Fitting an antibody to an acidic and oily surface

The site posed a problem of mixed chemistry: glutamates, which are costly to bury without polar partners, lay among methionine, leucine and phenylalanine side chains, which favor shelter from water. It was formed by helices and loops of a DUF7006 family protein from Enterococcus casseliflavus. All structures and outcomes here were computed, and none was tested by experiment.

Target: MIEIVNNDVFDNAEAYFEYFDKKCVELGKYERNYKVVEEIKKICGEMLEAINAITPDTFFNSVSKILGYDARLQILIEMANEFPMLSSEQVIELSRKEYKSYSKELCGYFLKDVVPHSLYFSVN

Starting antibody Fv: VH: DVQLQESGPSLVKPSQTLSLTCSVTGDSVTSRAWSWIRKFPGNRLEYMGYVLRSGITFYNPSLKSRISITRDTSKNQYYLDLNSVTTEDTATYYCANLSGEYWGQGTLVTVSA VL: DIVLTQSPATLSVTPGNSVSLSCRASQSIDNALHWYQQKSHESPRLLIKAANTLDSGIPSRFSGSGSGTDFTLSINSVETEDFGMYFCQQLNDKPFTFGGGTKLEIK

In silico complex, binder last:
């Protein structure tokens, strides 16, 4: 389970996105991070669109997208922190490859544990 | 200053599980990504796998799913388990952070009947 | 897996002379290459990050160059403490493979 730095986005979206705005300011002090900052902002924008698209009919799909976006953000920041000597393009590519591996694990977890439970519990 | 130290058995019998510990001082085991690397006789280095700060792992496919890397936050340690070992797993095993700035001293593990 | 080929396998040099060590990748790795030194009975020591950036505390006689597939570690005026093994490692795609190494020895 990937840890969200603040409360999860469903509980306090303002604090969640404010954390990433601050992270973008810190990373953006260095030109080498320019495309990482752009990628963070892009993912945050897409996440906000998915949040705003939540309806009772789209709830499951929207939540799955939002959890995926959160995973991409956390992995991207981790790769940027671990490989500060690499270019933004290399960091983004490493993070995309890592997310592909993670999304396979998440899908397996989702099918084993989440989907069976969701058949008994309605969501708004 | 981050320091890493490997510990574990120096001799393991074939078909058993090789279990190694890396003790981390100077940093939290959850604040960095950590890896295991081994060096075979003849100076060939093999990247075995890593665990990210988030807990996500990667294992080299060459190890055919025999590998597991785990952490214990309370002891500030991370671990290597390599099951079903053969004499071909005889090597010096190193713990290191993922980007290669800090390495343990290495521990020679011999797999022999 | 990305294969790194180091050459020569052994390089003999008289202290005071300069040398260059080669690392060639089987596909482009941009600049995602580290260089390590490993002396007998020691762990690897990071020398060069991302092809050309000196790690903290590494003497300026070491330098790295290259991008794509061809990389060079240069040592100007080799000193006696420089003898040992040198490895490259790529960080472009997992697994983060190593080269076969170059042994630098006294002539």
């Amino acid at each position: 389970m990937i840890e969200i730095v603040n409360n999860d986005v469903f509980d306090n979206a303002e604090a969640y996105f404010e954390y990433f705005d601050k992270k973008c300011v810190e990373l953006g002090k260095y030109e080498r991070n320019y495309k990482v900052v752009e990628e963070i902002k892009k993912i945050c924008g897409e996440m906000l669109e998915a949040i705003n698209a939540i309806t009772p009919d789209t709830f499951f799909n929207s939540v799955s997208k939002i959890l995926g976006y959160d995973a991409r953000l956390q992995i991207l920041i981790e790769m940027a922190n671990e490989f500060p000597m690499l270019s933004s393009e290399q960091v983004i590519e490493l993070s995309r490859k890592e997310y592909k591996s993670y999304s396979k694990e998440l899908c397996g977890y989702f099918l084993k544990d989440v989907v069976p439970h969701s058949l008994y519990f309605s969501v708004n | 200053d981050v320091q890493l130290q490997e510990s574990g058995p120096s001799l393991v019998k074939p078909s058993q599980t090789l279990s190694l510990t890396c003790s981390v001082t100077g940093d939290s085991v959850t604040s960095r990504a950590w890896s295991w690397i081994r060096k075979f006789p003849g100076n060939r280095l093999e990247y075995m796998g890593y665990v990210l700060r988030s807990g996500i792992t990667f294992y080299n496919p060459s190890l055919k799913s025999r590998i597991s890397i785990t952490r214990d936050t309370s002891k500030n340690q991370y671990y290597l388990d390599l099951n079903s070992v053969t004499t071909e797993d005889t090597a010096t095993y190193y713990c290191a952070n993922l980007s290669g700035e800090y390495w343990g001293q290495g521990t020679l593990v011999t797999v022999s009947a | 897996d990305i294969v790194l080929t180091q050459s020569p396998a052994t390089l003999s040099v008289t202290p005071g002379n300069s040398v260059s060590l080669s690392c060639r990748a089987s596909q482009s790795i941009d600049n995602a290459l580290h260089w390590y030194q490993q002396k007998s009975h020691e762990s690897p020591r990071l020398l060069i990050k991302a092809a050309n950036t000196l790690d903290s505390g590494i003497p300026s006689r070491f330098s790295g160059s290259g991008s794509g597939t061809d990389f060079t570690l240069s040592i100007n005026s080799v000193e006696t403490e420089d003898f040992g093994m040198y490895f490259c490692q790529q960080l472009n795609d997992k697994p983060f493979t190593f080269g076969g190494g170059t042994k630098l020895e006294i002539k």

H: and L: mark the antibody's heavy and light chains, each numbered sequentially, and unprefixed residues belong to the target. Each round altered the template, meaning the best design up to that point.

Round 1. With L:T53I, in CDR-L2, the binder was predicted to bind more avidly than the starting template. The threonine had made no steady contact, whereas isoleucine just reached Met85. It probably extended the nonpolar surroundings that L:His34, L:Lys49 and L:Ala50 gave this loop methionine. The substitution was kept.

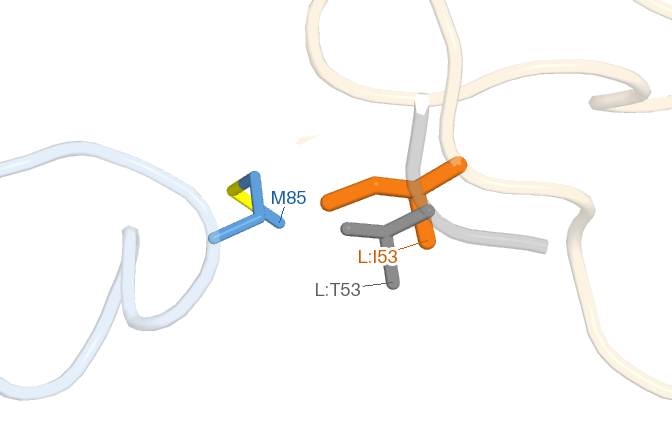
L:T53I near Met85, with the old side chain gray, the new one orange and target residues blue. Dashes in these pictures mark polar contacts in a single prediction; only those that persist from model to model count as bonds in the text.

Round 2. Engineered into the template, H:R53P in CDR-H2 and L:L91W in CDR-L3 loosened predicted binding. Proline, which has no backbone NH, still touched Glu78 but lost the backbone hydrogen bond to it. Tryptophan reached Leu86 as well as Phe83, yet the binder shifted, and L:His34 and L:Ala50 left Met85. Either the missing bond or the bulky ring could have been responsible, and neither substitution was kept.

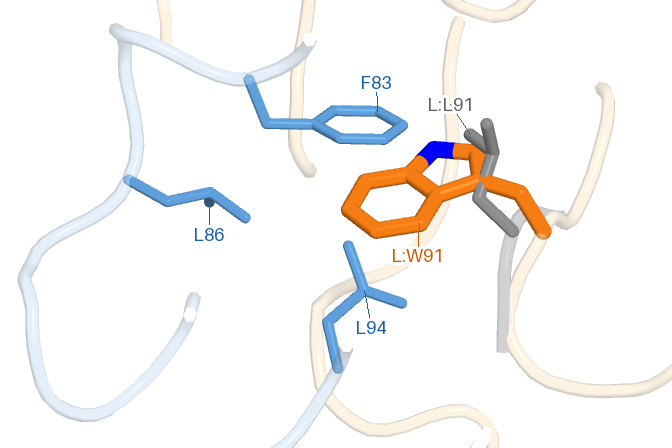
L:L91W with Phe83, Leu86 and Leu94, the old binder laid onto the new pose.

Round 3. For H:A33G in CDR-H1 with L:K94T in CDR-L3, the direction of predicted binding was upward. Alanine had only grazed Glu78 and Glu82; glycine formed a backbone hydrogen bond to Glu82, perhaps because removing the methyl group let the carboxylate approach. Threonine gave up the lysine's salt bridge to Glu98 and hydrogen bond to Ser101, so these appeared dispensable. Both substitutions entered the template.

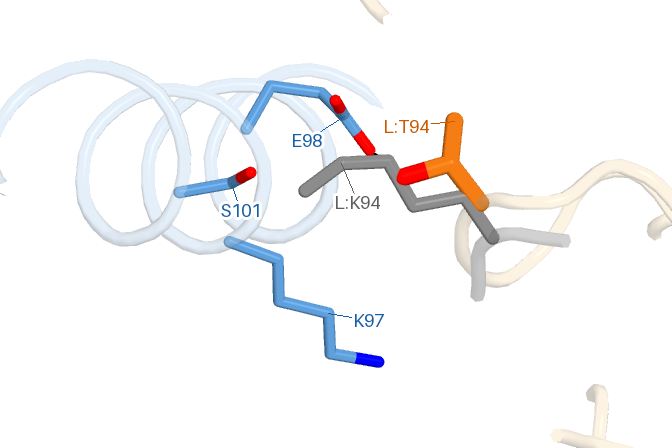
L:K94T with Lys97, Glu98 and Ser101.

Round 4. Given H:Y50M and H:F58A, both in CDR-H2, binding was expected to diminish. Methionine lay against Glu98 without the tyrosine's hydrogen bond, while position 58 remained marginal to Glu98 and Ser101. Elsewhere, H:Leu98 lost contact with Phe83. Removing two aromatic rings may have left the surface less well supported, and the template stood.

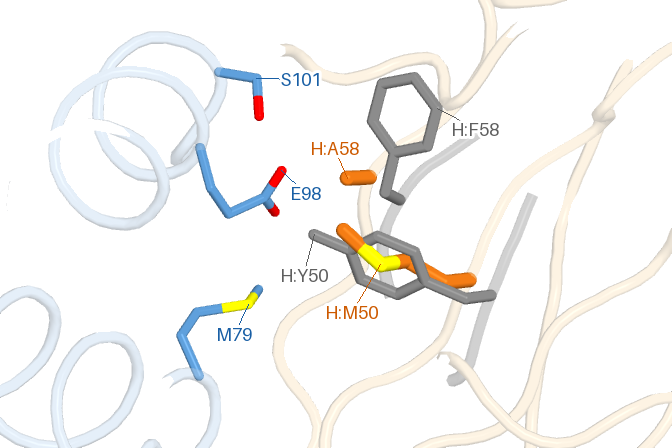
H:Y50M and H:F58A with Met79, Glu98 and Ser101.

Round 5. The binder with H:L52F in CDR-H2 and L:D93E in CDR-L3 was predicted to bind less avidly than the template. Phenylalanine added Ile75 to the leucine's contacts with Glu78 and Met79, and glutamate formed a salt bridge with Lys97. Although H:Arg53 stopped packing against Glu78, the contacts did not clearly explain the decline. The pair was dropped.

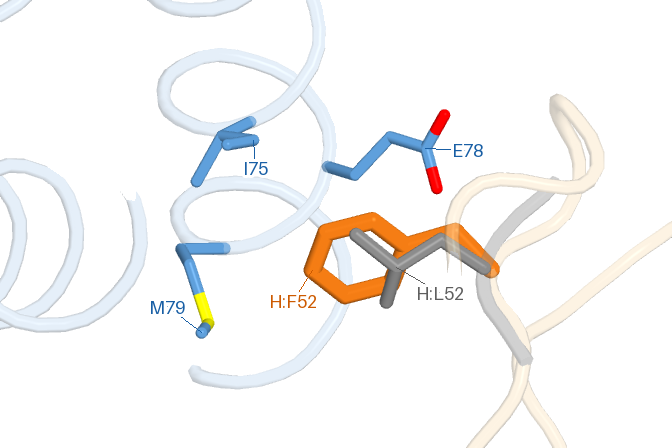
H:L52F with Ile75, Glu78 and Met79.

Round 6. Introducing H:G33Y and the framework substitution L:K49Y greatly loosened predicted binding, and both were discarded. The glycine had bonded to Glu82 and the lysine had rested against Met85, but the variant could not be placed reliably on the target. A large ring at either position might have obstructed the approach.

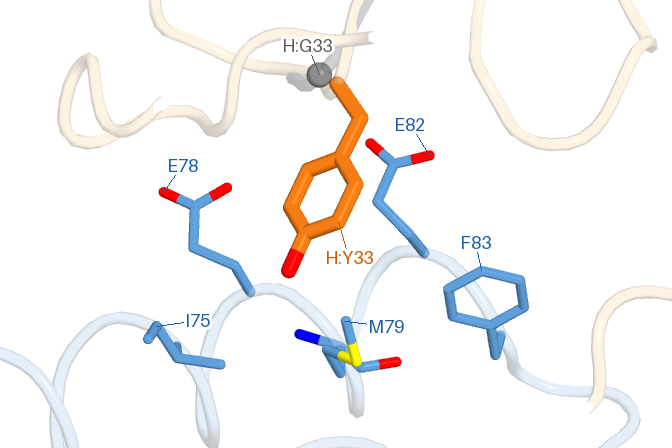
H:G33Y with Glu78, Met79, Glu82 and Phe83.

Round 7. For L:K49V alone, predicted binding moved steeply downward. Valine still touched Met85, so the contacts offered little explanation. Lysine's long, flexible chain may have fitted around the methionine in a way that a short branched chain, or the earlier rigid ring, could not. Its positive charge might also have suited this acidic target. Lysine stayed.

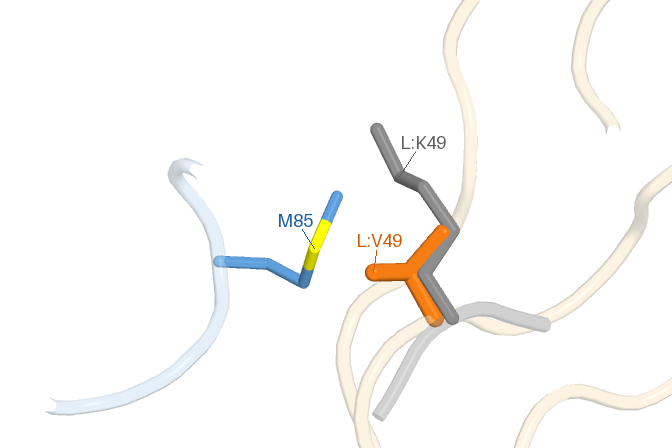
L:K49V beside Met85.

Round 8. Given L:L91I and L:D93Y, both in CDR-L3, expected binding was essentially unaltered. Isoleucine retained Phe83 and added Leu86, while tyrosine lay against Lys97 as aspartate had. Both changes could have been neutral, or better nonpolar packing could have offset the loss of a negative charge near the lysine. The template was unchanged.

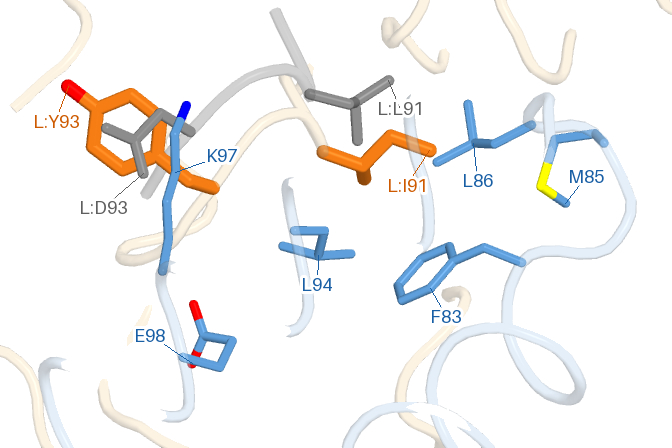
L:L91I and L:D93Y with Phe83, Leu86, Leu94 and Lys97.

Round 9. Carrying L:L91M alone, the binder was expected to bind less avidly than the template. Methionine touched Phe83, as leucine had, without reaching Leu86. A flexible, unbranched chain presumably paid more to become ordered and gained no packing in return. A salt bridge from L:Asp93 to Lys97 did not compensate, and the substitution was rejected.

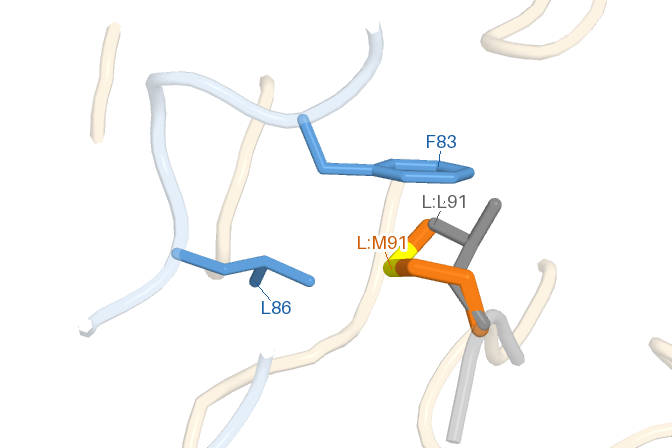
L:L91M with Phe83 and Leu86.

Round 10. Engineered together, H:R53Q and L:L91I tightened predicted binding. Arginine had sat close to the like-charged Lys23; neutral glutamine probably relieved that repulsion while preserving the packing and backbone hydrogen bond at Glu78. Isoleucine again spanned Phe83 and Leu86, and L:Asp93 paired with Lys97. Neither substitution was tested alone, so the credit could not be divided. Both were carried forward.

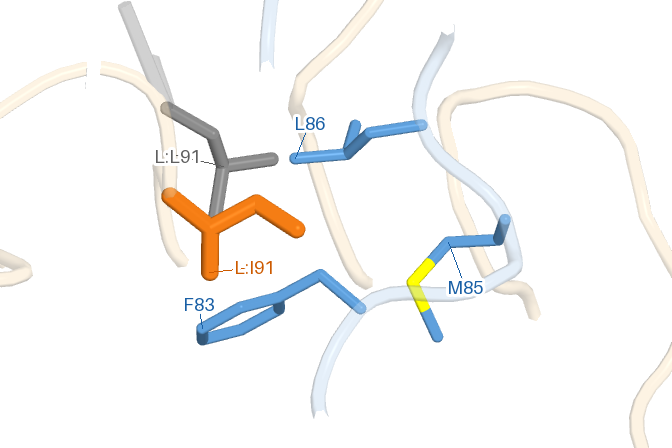
L:L91I with Phe83, Met85 and Leu86.

Round 11. For H:Y50F with L:D30Y in CDR-L1, the predicted change in binding was upward. Phenylalanine surrendered the hydrogen bond to Glu98 but packed against both that residue and Met79. Nearby, H:Leu52 gained Ile75 and H:Ile56 gained Ala71, suggesting that the loop sat more snugly on the helix. Together with round 4, this hinted that the ring mattered more than its hydroxyl. L:Tyr30 only brushed Gln90, like the aspartate before it. The pair joined the template.

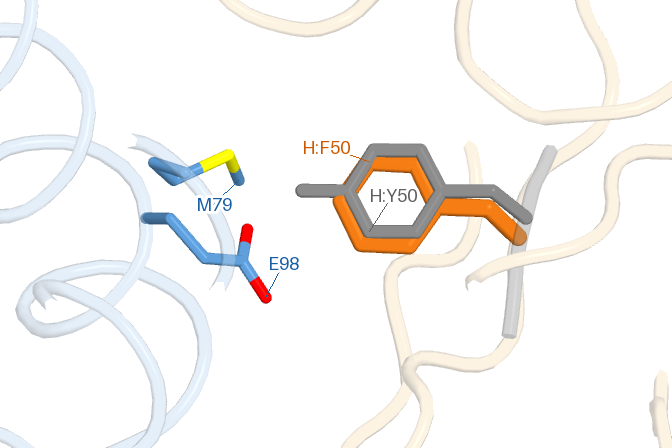
H:Y50F with Met79 and Glu98.

Round 12. Given H:G33R and L:D93Y, binding was expected to be greatly diminished. No dependable binding arrangement emerged to replace the glycine's bond to Glu82 and the aspartate's contact with Lys97. Since L:D93Y had been tolerated in round 8, suspicion fell on arginine, which probably lacked room despite a charge suited to the nearby glutamates. Neither was retained.

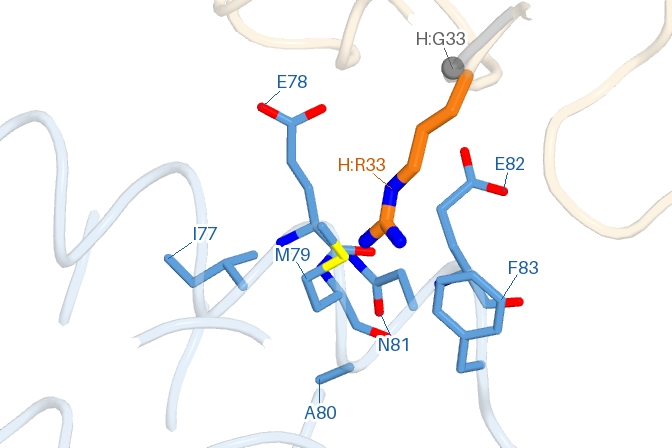
H:G33R with Glu78, Glu82 and Phe83, the variant laid onto the earlier design's pose.

Round 13. The binder with H:G33P and H:L98G, the latter in CDR-H3, was predicted to bind less avidly than the template. Proline touched Glu82 but lost the backbone hydrogen bond. Glu82 found other partners in H:Gly98, H:Asn97 and H:Arg32, while the leucine's packing against Glu82 and Phe83 disappeared. The new polar contacts apparently could not repay these losses, and the template stood.

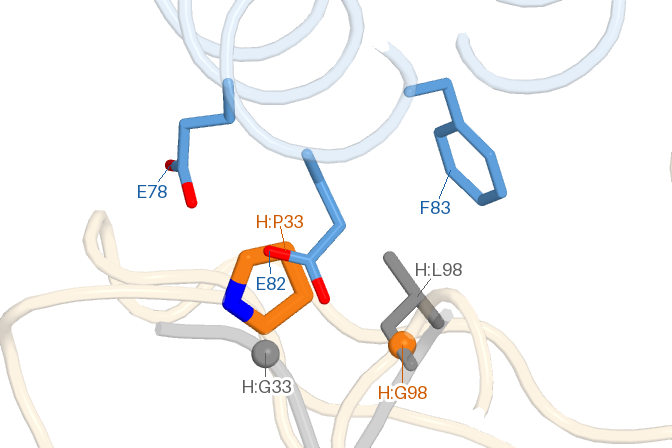
H:L98G and H:G33P with Glu78, Glu82 and Phe83.

Round 14. Placed in the template, H:I56L in CDR-H2 and L:N31R in CDR-L1 sharply loosened predicted binding. Leucine held Ile75 and Tyr102 but lost Ala71, possibly because its branch lay farther from the backbone. Arginine merely skimmed Gln90, to which the shorter asparagine had hydrogen bonded. Either loss could have mattered, and both substitutions were dropped.

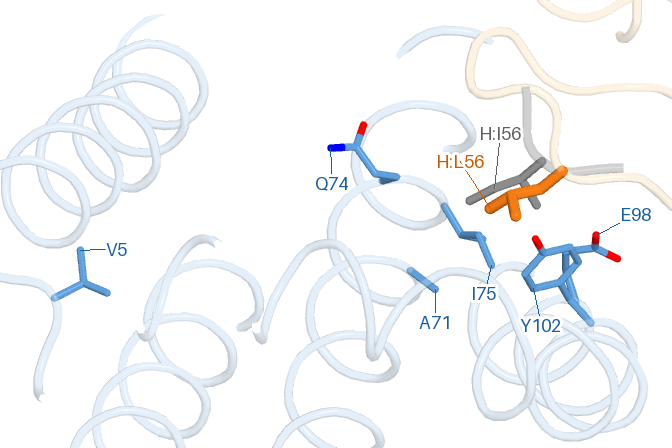
H:I56L with Ala71, Ile75 and Tyr102.

Round 15. For H:L52I with L:A50G in CDR-L2, predicted binding showed no clear movement. Isoleucine added Gln74 to the contacts with Ile75 and Glu78, while glycine relinquished most of the alanine's contact with Met85. Glu78 exchanged its hydrogen bonds with H:Ser54 for new ones with H:Gly33 and H:Gln53, and L:Asn31 bonded to the Met85 backbone. Gains and losses seemed to cancel, and the template was unchanged.

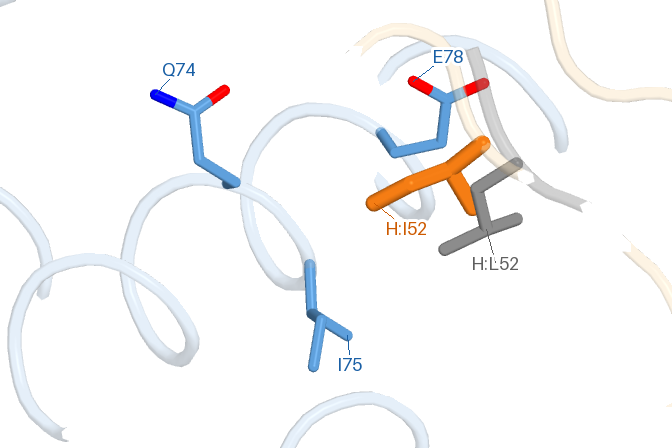
H:L52I with Gln74, Ile75 and Glu78.

Round 16. Given H:F58Y and L:Y30E, expected binding remained about the same. The new tyrosine touched Ser101 as well as Glu98, and glutamate packed against and hydrogen bonded to Gln90. Such polar contacts may simply have replaced equally good ones with water. Neither substitution was adopted.

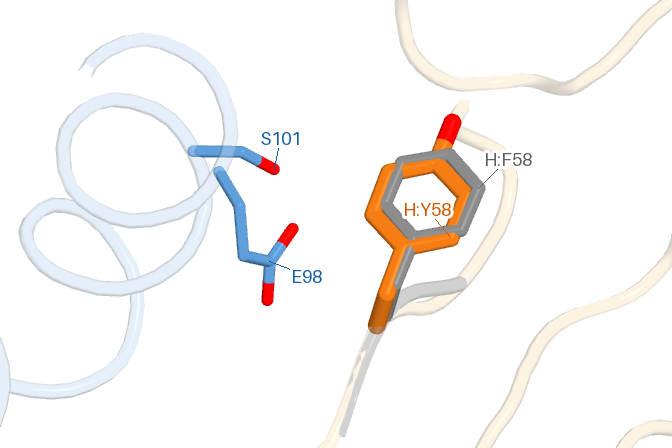
H:F58Y with Glu98 and Ser101.

Round 17. With H:S99R in CDR-H3 and L:I91M, the binder was predicted to bind far less avidly than the template. Where serine had scarcely met the target, arginine made a salt bridge with Glu82 and a hydrogen bond to the Asn81 backbone. However, methionine lost Leu86, L:His34 left Met85, and H:Gln53 stopped packing against Glu78. Round 9 made methionine a likely contributor, though arginine may also have disturbed the fit. Both were rejected.

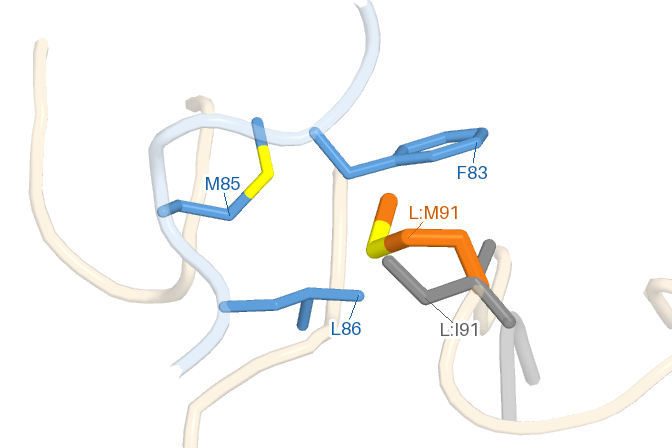
L:I91M with Phe83, Met85 and Leu86.

The best design was therefore the template from round 11, carrying H:A33G, H:Y50F, H:R53Q, L:D30Y, L:T53I, L:L91I and L:K94T. It was predicted to bind far better than the start, with a confidently modelled interface.

Final design: VH: DVQLQESGPSLVKPSQTLSLTCSVTGDSVTSRGWSWIRKFPGNRLEYMGFVLQSGITFYNPSLKSRISITRDTSKNQYYLDLNSVTTEDTATYYCANLSGEYWGQGTLVTVSA VL: DIVLTQSPATLSVTPGNSVSLSCRASQSIYNALHWYQQKSHESPRLLIKAANILDSGIPSRFSGSGSGTDFTLSINSVETEDFGMYFCQQINDTPFTFGGGTKLEIK

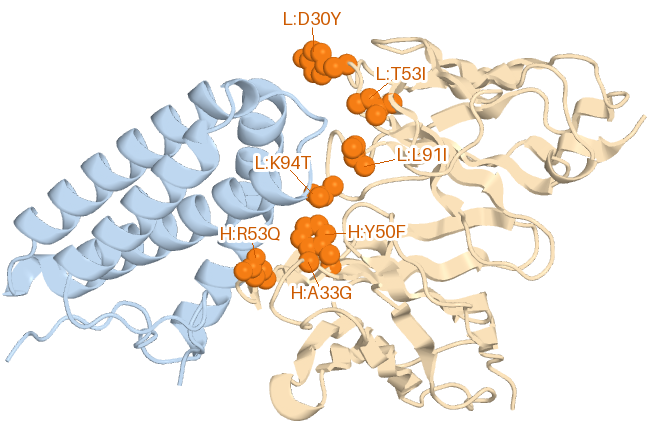
The final complex, with the target pale blue, the binder pale orange and side chains differing from the start as orange spheres.

Overall, the predictions favored closely fitted nonpolar side chains over the target's oily patches. H:Phe50, H:Leu52 and H:Ile56 covered Met79, Ile75, Ala71 and Tyr102, while H:Leu98, L:Ile91 and L:Phe96 gathered around Phe83, Leu86 and Leu94. Met85 was best accommodated by L:His34, L:Ala50 and the long L:Lys49, with L:Ile53 nearby. For polar groups, the predictions favored neutral partners: the backbone of H:Gly33 for Glu82, H:Gln53 and H:Ser54 for Glu78, and L:Asn31 for Gln90.

The models argued against bulk at H:33, proline at backbone hydrogen bonding positions, methionine or tryptophan at L:91, and replacing L:Lys49, though much of this evidence came from paired substitutions. Added salt bridges were no dependable route to better predicted binding on this acidic surface; preserving the fit appeared to matter more.